# Side-chain replacements in a minibinder against a Nocardioidaceae PKD domain-containing protein

The target was a PKD domain-containing protein from Nocardioidaceae.

Target sequence: MAFTFCPATQQYASPVLTTGLIRRAFAELPLPAGELVVQPPDGLTLVNFDTNFYTTSTRPIARTVTLLGQQVTLEATPATFHWDFDDGRSLSTDEPGAPYPRLDVTHNYLRTGTYRPSLSTTYTGRFRVGGGAWRQIPGTVTIDGTGRALRAIEAEPKLVGY

Starting binder: MKYLEITFPDDKEYIYYDPDTGKFYQELEKDLDPYEYAQLIFVLKKLIKKNPDDKDLKKALKKAIKELEKLIY

Predicted starting complex, target first:
Amino acid sequence: MAFTFCPATQQYASPVLTTGLIRRAFAELPLPAGELVVQPPDGLTLVNFDTNFYTTSTRPIARTVTLLGQQVTLEATPATFHWDFDDGRSLSTDEPGAPYPRLDVTHNYLRTGTYRPSLSTTYTGRFRVGGGAWRQIPGTVTIDGTGRALRAIEAEPKLVGY
Amino acid sequence: MKYLEITFPDDKEYIYYDPDTGKFYQELEKDLDPYEYAQLIFVLKKLIKKNPDDKDLKKALKKAIKELEKLIY
Repeated sequence: MAFTFCPATQQYASPVLTTGLIRRAFAELPLPAGELVVQPPDGLTLVNFDTNFYTTSTRPIARTVTLLGQQVTLEATPATFHWDFDDGRSLSTDEPGAPYPRLDVTHNYLRTGTYRPSLSTTYTGRFRVGGGAWRQIPGTVTIDGTGRALRAIEAEPKLVGY
Repeated sequence: MKYLEITFPDDKEYIYYDPDTGKFYQELEKDLDPYEYAQLIFVLKKLIKKNPDDKDLKKALKKAIKELEKLIY
């Protein structure tokens, strides 16, 4: 044997990637806060109007890192969306909302005021070592987004005729 | 001719309404997009509460809902 060997004669084991090491690497990924889209888009809504919320930040994100000398690909997938409406109410969904005219995630502000609704995204993960099979990462990572300014106002409609 | 004047704190908007035909239009007969129909439906419901005997408002509301549904199907 000039170069390589029987594994037994090497008396070494490949480094073992523990669940804890994988979970730490997953939790340390630079995952984006999802983009919160509010409709109406101009930072104004009407009291009691179905204000619509969605995110386009729905695609899995993959990163390859080196752990114990091994190449590990981590894939984070947005799975749960937490909508904080900043009026004491919130909602969690498995769906990312949708732009008008679909009203998948809506909220009615009951009082005039200034609010800062925000989106937090919970990612699930899977990993593979080299080109191996994908395996689930136990646990999740939640990334809090910055809020968007939103005023709830009254509008005064009038029917005019002549 | 009748029209809806919608006063916001910083702006006014106008949506023209012909009760004989049930048509809604903006300046130069521009169509309303789905977001504009959602706002129209909201303000029509408010007007109906204030004018419960106005049959044309109720007819206009039904028409606006139908037009919005066309835009999503």

All structures and binding outcomes here were computed predictions, and none came from an assay.

## Round 1: p.Leu4Tyr, p.Phe42Lys, p.Asp56Lys

Binder Leu4 lay in strand 1, Phe42 in helix 1 and Asp56 in helix 2. The starting binder had no dependable placement on the target, so their contacts were unknown. With these replacements, the binder was predicted to bind worse. Its placement remained uncertain, and the start stayed the running best.

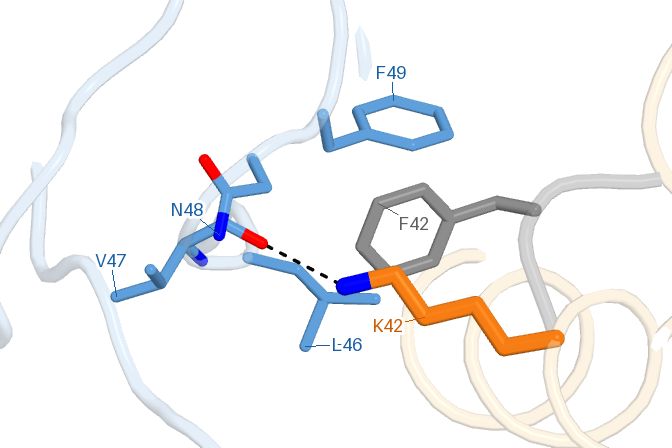
p.Phe42Lys with target Leu46, Val47, Asn48 and Phe49, showing the old side chain in gray, the new in orange and target residues in blue. These views use one predicted model apiece and draw its polar contacts as dashes; only those that persist from model to model count as bonds in the text.

## Round 2: p.Ala38Leu, p.Lys46Tyr

Both binder positions, in helix 1 and without known partners, received larger hydrophobic groups. Per the model, this probably impaired recognition. No reliable pose emerged to explain why, and the pair was dropped.

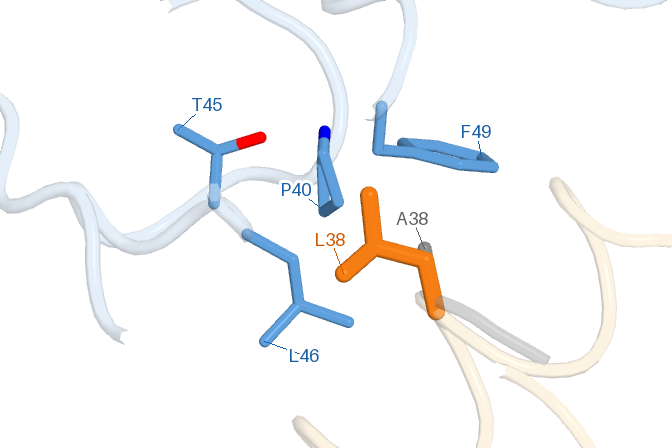
p.Ala38Leu with target Pro40, Leu46 and Phe49, the old binder overlaid on the new pose.

## Round 3: p.Tyr3Met, p.Asp10Trp, p.Phe42Ser

Binder Tyr3 (strand 1), Asp10 (a loop) and Phe42 had no assignable contacts. Were the binder to take on these replacements, the expected result would be a loss of binding. The docking stayed unresolved, and the variant was set aside.

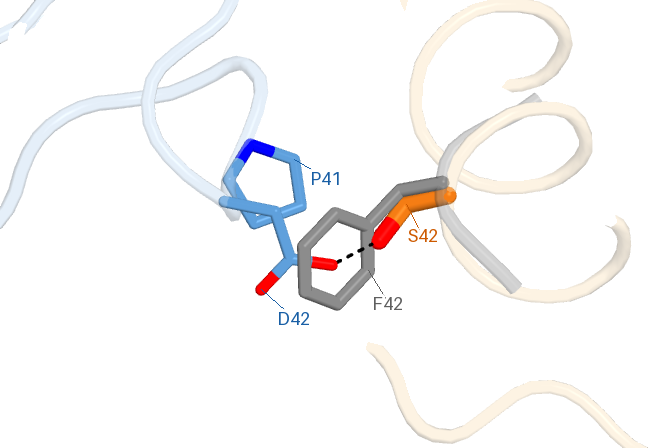
p.Phe42Ser with target Pro41 and Asp42, the old binder overlaid on the new pose.

## Round 4: p.Phe42Lys, p.Ala60Val

A charge replaced the binder's Phe42 ring, and Ala60 in helix 2 gained a branched side chain; neither had established partners. Modelled this way, the binder plausibly bound worse. Contacts again could not be read, and the start was retained.

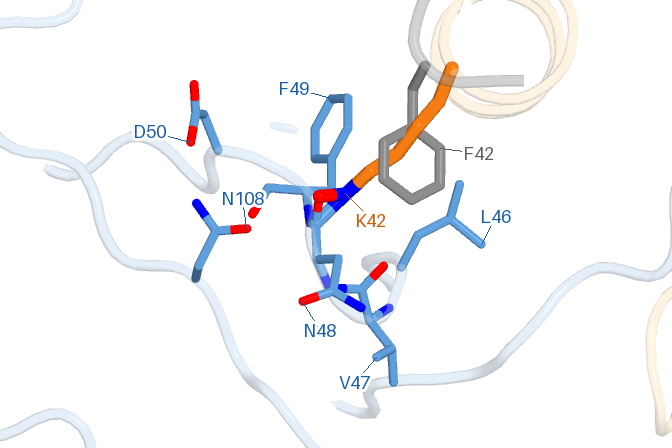
p.Phe42Lys with target Leu46, Val47, Asn48 and Phe49.

## Round 5: p.Phe42Met, p.Leu47Ala

Two helix 1 residues of the binder, their contacts unknown, became smaller while staying nonpolar. The model indicated that recognition probably suffered. With no trustworthy pose, the cause was unclear, and neither replacement was kept.

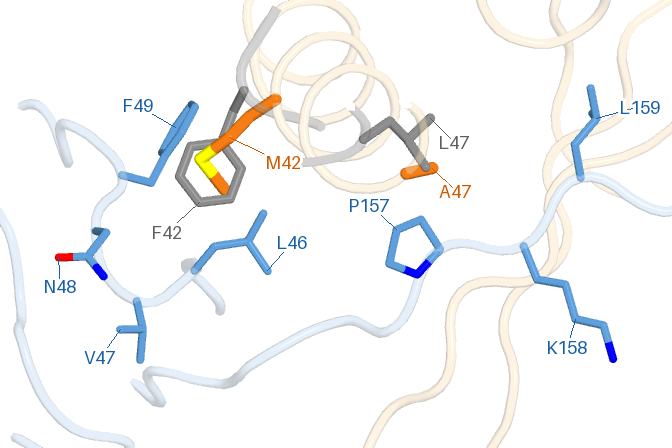
p.Phe42Met and p.Leu47Ala with target Leu46, Phe49, Pro157 and Leu159.

## Round 6: p.Met1Ser, p.Tyr3Asn, p.Phe42Leu

Binder Met1 and Tyr3 became small and polar, and Phe42 became aliphatic; none had defined contacts. The predicted result was weaker binding, still without a settled pose. The start stood. Every Phe42 replacement so far had lost ground, though always alongside other changes.

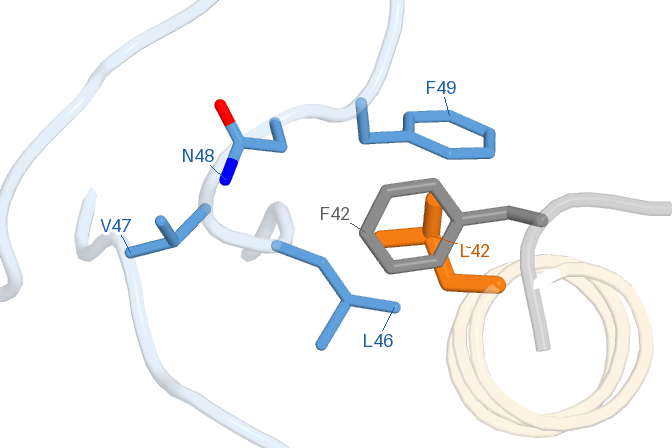
p.Phe42Leu with target Leu46, Val47, Asn48 and Phe49.

## Round 7: p.Leu4Glu, p.Val43Met

Binder Leu4 became acidic and Val43 in helix 1 lengthened, both without known partners. With these in place, predicted binding was about the same. Since neither design docked convincingly, this said little about either position, and the start remained the running best.

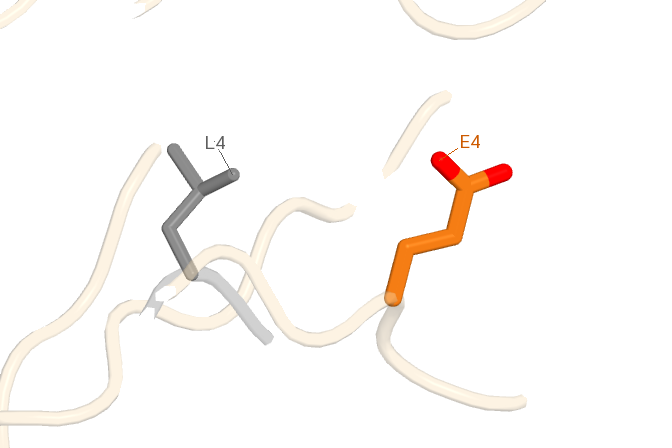
p.Leu4Glu, the old binder overlaid on the new pose, with no target residue close enough to draw.

## Round 8: p.Phe8Trp, p.Asp10Trp, p.Lys46Met

Binder loop residues Phe8 and Asp10 became tryptophans and Lys46 lost its charge; their earlier contacts were undetermined. Per the model, recognition probably changed little. The added hydrophobic surface yielded no dependable pose and was not carried forward.

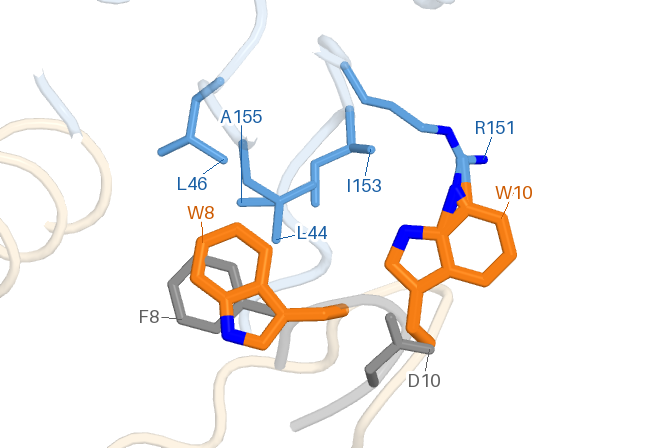
p.Phe8Trp and p.Asp10Trp with target Leu44, Leu46, Ile153 and Ala155.

## Round 9: p.Pro9Gly, p.Gln39Met

Binder Pro9 sat in a loop and Gln39 in helix 1, neither with assignable contacts. Were the binder to adopt both replacements, the predicted result would be improved binding. This became the running best.

A credible pose appeared, with binder Met39 against target Leu46 and Phe49, while Gly9 made no consistent contact. Methionine probably suited this greasy patch better than a polar amide. Glycine might also have relaxed the loop, so the credit could not be divided.

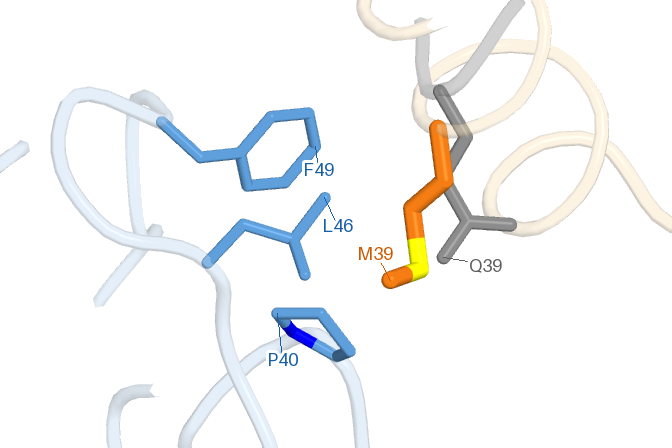
p.Gln39Met with target Pro40, Leu46 and Phe49.

## Round 10: p.Thr7Asn, p.Phe8Leu

Binder loop residue Thr7 had a backbone-to-backbone hydrogen bond with target Glu156, and Phe8 rested on target Leu46, Ile153 and Ala155. With both replaced, the modelled binder plausibly bound about as well, and the running best stood.

Asn7 kept the bond, which needed no particular side chain. Leu8 only grazed target Leu44, Leu46 and Ile153. Other contacts shifted both ways, including a new salt bridge from binder Asp10 to target Arg151, perhaps offsetting the looser packing.

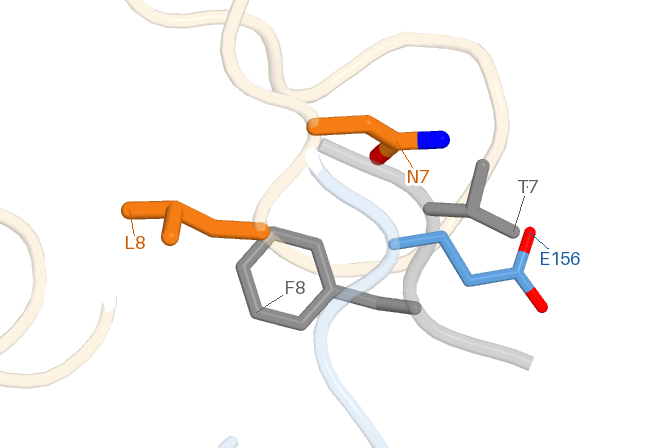
p.Thr7Asn and p.Phe8Leu with target Glu156, the old binder overlaid on the new pose.

## Round 11: p.Tyr35Phe

Binder Tyr35 in helix 1 hydrogen-bonded to target Gln39 and lay against Gln39, Pro40 and Tyr100. Per the model, removing its hydroxyl probably enhanced recognition. The replacement joined the running best.

Phe35 lost the bond, kept the packing and added target Pro41, although some packing by binder Leu4, Ile6 and Leu68 disappeared. This lone replacement suggested that a fully nonpolar ring fitted beside the prolines better, and that the bond had not repaid the cost of taking the hydroxyl out of water.

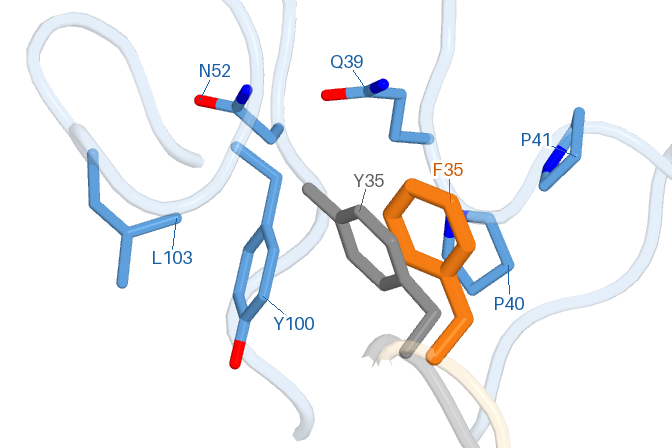
p.Tyr35Phe with target Gln39, Pro40, Pro41 and Tyr100.

## Round 12: p.Lys2Asp, p.Asp54Glu, p.Ile72Phe

In binder loops, Lys2 touched target Gly161 and Asp54 brushed target Leu159. Ile72 in helix 2 leaned on target Tyr100 and Pro101. The predicted result of replacing them was weaker binding, so the variant was dropped.

Asp2 touched target Tyr162, but Glu54 and Phe72 held no lasting contact. Binder Glu5 also lost its salt bridge to target Lys158. The larger ring at position 72 possibly fitted poorly, though no replacement was isolated.

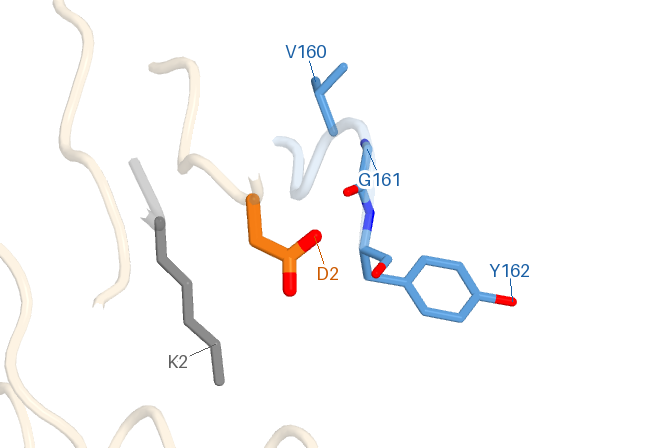
p.Lys2Asp with target Val160, Gly161 and Tyr162.

## Round 13: p.Tyr17Phe, p.Pro19Phe, p.Pro34Ile

Binder Tyr17 (strand 2) and Pro19 (a loop) had no persistent target contacts, and Pro34 (helix 1) skimmed target Tyr100. With these replacements, the binder was predicted to bind far better. All were carried into the running best.

Phe19 lay against target Leu159 and Tyr162, Ile34 packed against target Tyr100, and Phe17 stayed off the interface. Binder Leu4 and Ile6 gained packing on target Pro157, and Leu4 on Leu159 too, while Thr7's backbone bond was among the contacts lost. Covering more hydrophobic surface probably drove the gain, though individual contributions were unresolved.

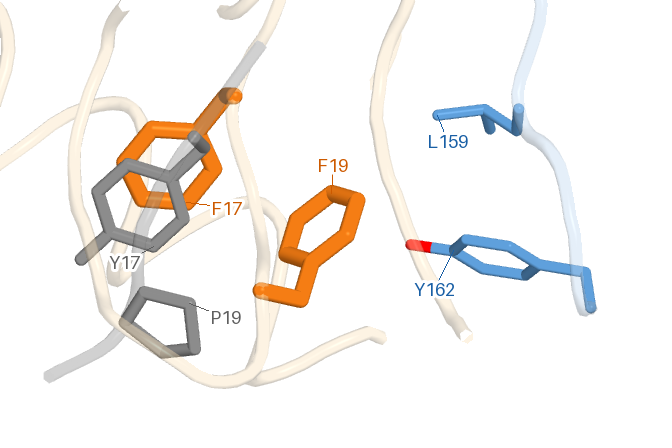
p.Tyr17Phe and p.Pro19Phe with target Leu159 and Tyr162, the old binder overlaid on the new pose.

## Round 14: p.Phe8Val, p.Phe35Tyr, p.Met39Glu

Binder Phe8 touched target Leu46 and Ala155, Phe35 covered target Gln39, Pro40, Pro41 and Tyr100, and Met39 met target Pro40, Leu46 and Phe49. Per the model, the replacements probably impaired recognition severely. They were discarded.

Val8 reached only target Ile153, Tyr35 regained the bond to Gln39, and binder Phe19 lost its contacts. Glu39 kept methionine's neighbours, placing a carboxylate among nonpolar groups. That was probably costly, and the restored hydroxyl and smaller Val8 may have added to the loss.

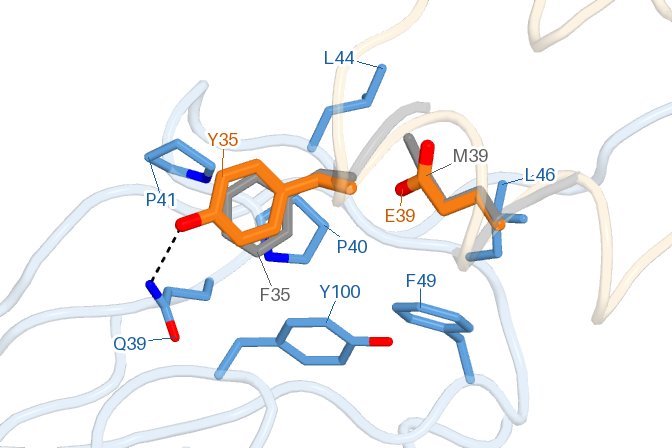
p.Phe35Tyr and p.Met39Glu with target Gln39, Pro40, Leu46, Phe49 and Tyr100.

## Round 15: p.Lys23Asn, p.Gln26Asp

Neither binder Lys23 (strand 3) nor Gln26 (a loop) regularly touched the target. Were the binder to take on these replacements, a loss of binding would be expected. The running best was unchanged.

The new residues also stayed off the interface, so direct contacts did not explain the result. Binder Phe19 and Asp54 lost their interactions with target Tyr162, hinting at an indirect shift.

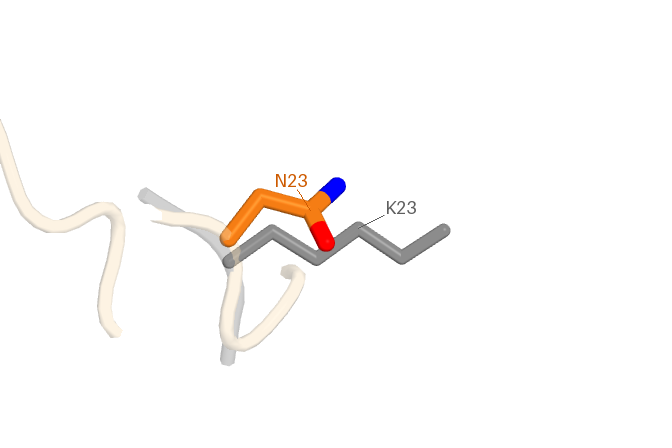
p.Lys23Asn, with no target residue close enough to draw.

## Round 16: p.Leu4Phe, p.Glu29Asp, p.Phe42Lys

Binder Leu4 sat on target Pro157 and Leu159, loop residue Glu29 had no stable contact, and Phe42 covered target Leu46, Asn48 and Phe49. With these replaced, the binder was predicted to bind far worse, and the variant was dropped.

Phe4 kept only Leu159, and Asp29 remained uninvolved. Lys42 hydrogen-bonded to the Asn48 backbone and still touched Asn48 and Phe49, but left Leu46. Binder Phe19 and Leu68 also lost their packing. The new bond probably could not make up for the hydrophobic contact lost across these sites.

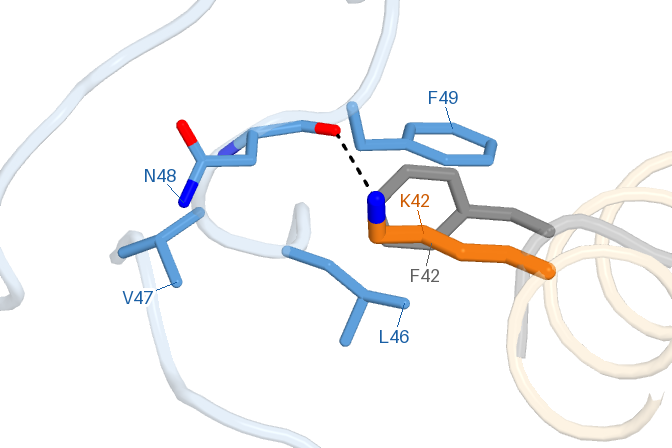
p.Phe42Lys with target Leu46, Val47, Asn48 and Phe49.

## The resulting design

The overall best came from round 13 and carried p.Pro9Gly, p.Tyr17Phe, p.Pro19Phe, p.Pro34Ile, p.Tyr35Phe and p.Gln39Met. It was predicted to bind far better than the start, with a confidently modelled interface.

Final binder: MKYLEITFGDDKEYIYFDFDTGKFYQELEKDLDIFEYAMLIFVLKKLIKKNPDDKDLKKALKKAIKELEKLIY

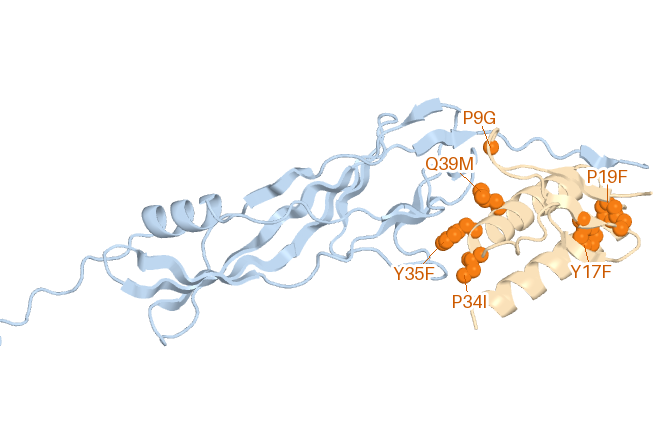
The whole final complex, with the target in pale blue, the binder in pale orange and side chains differing from the start as orange spheres.

## What the predictions favored

The predictions favored a largely hydrophobic interface anchored by strand pairing. Binder Tyr3 and Glu5 formed backbone hydrogen bonds with target Val160 and Lys158. Alongside, aliphatic Leu4, Ile6, Val43, Leu47 and Leu57 covered target Pro157 or Leu159. Aromatic Phe19 met target Leu159 and Tyr162, and Asp54 hydrogen-bonded to Tyr162.

The patch around target Leu46 and Phe49 suited nonpolar side chains: binder Phe8, Ala38, Met39 and Phe42. Target Tyr100 took aliphatic Ile34, Leu68 and Ile72, plus Phe35, whose ring also covered Pro40 and Pro41.

The clearest thing to avoid was a hydroxyl on the ring at binder position 35. Charge at 39 or 42, any other departure from Phe42, and a phenylalanine at 4 or 72 also accompanied weaker predicted binding, though only in combined replacements. Overall, the predictions favored preserving hydrophobic packing over trading it for a hydrogen bond.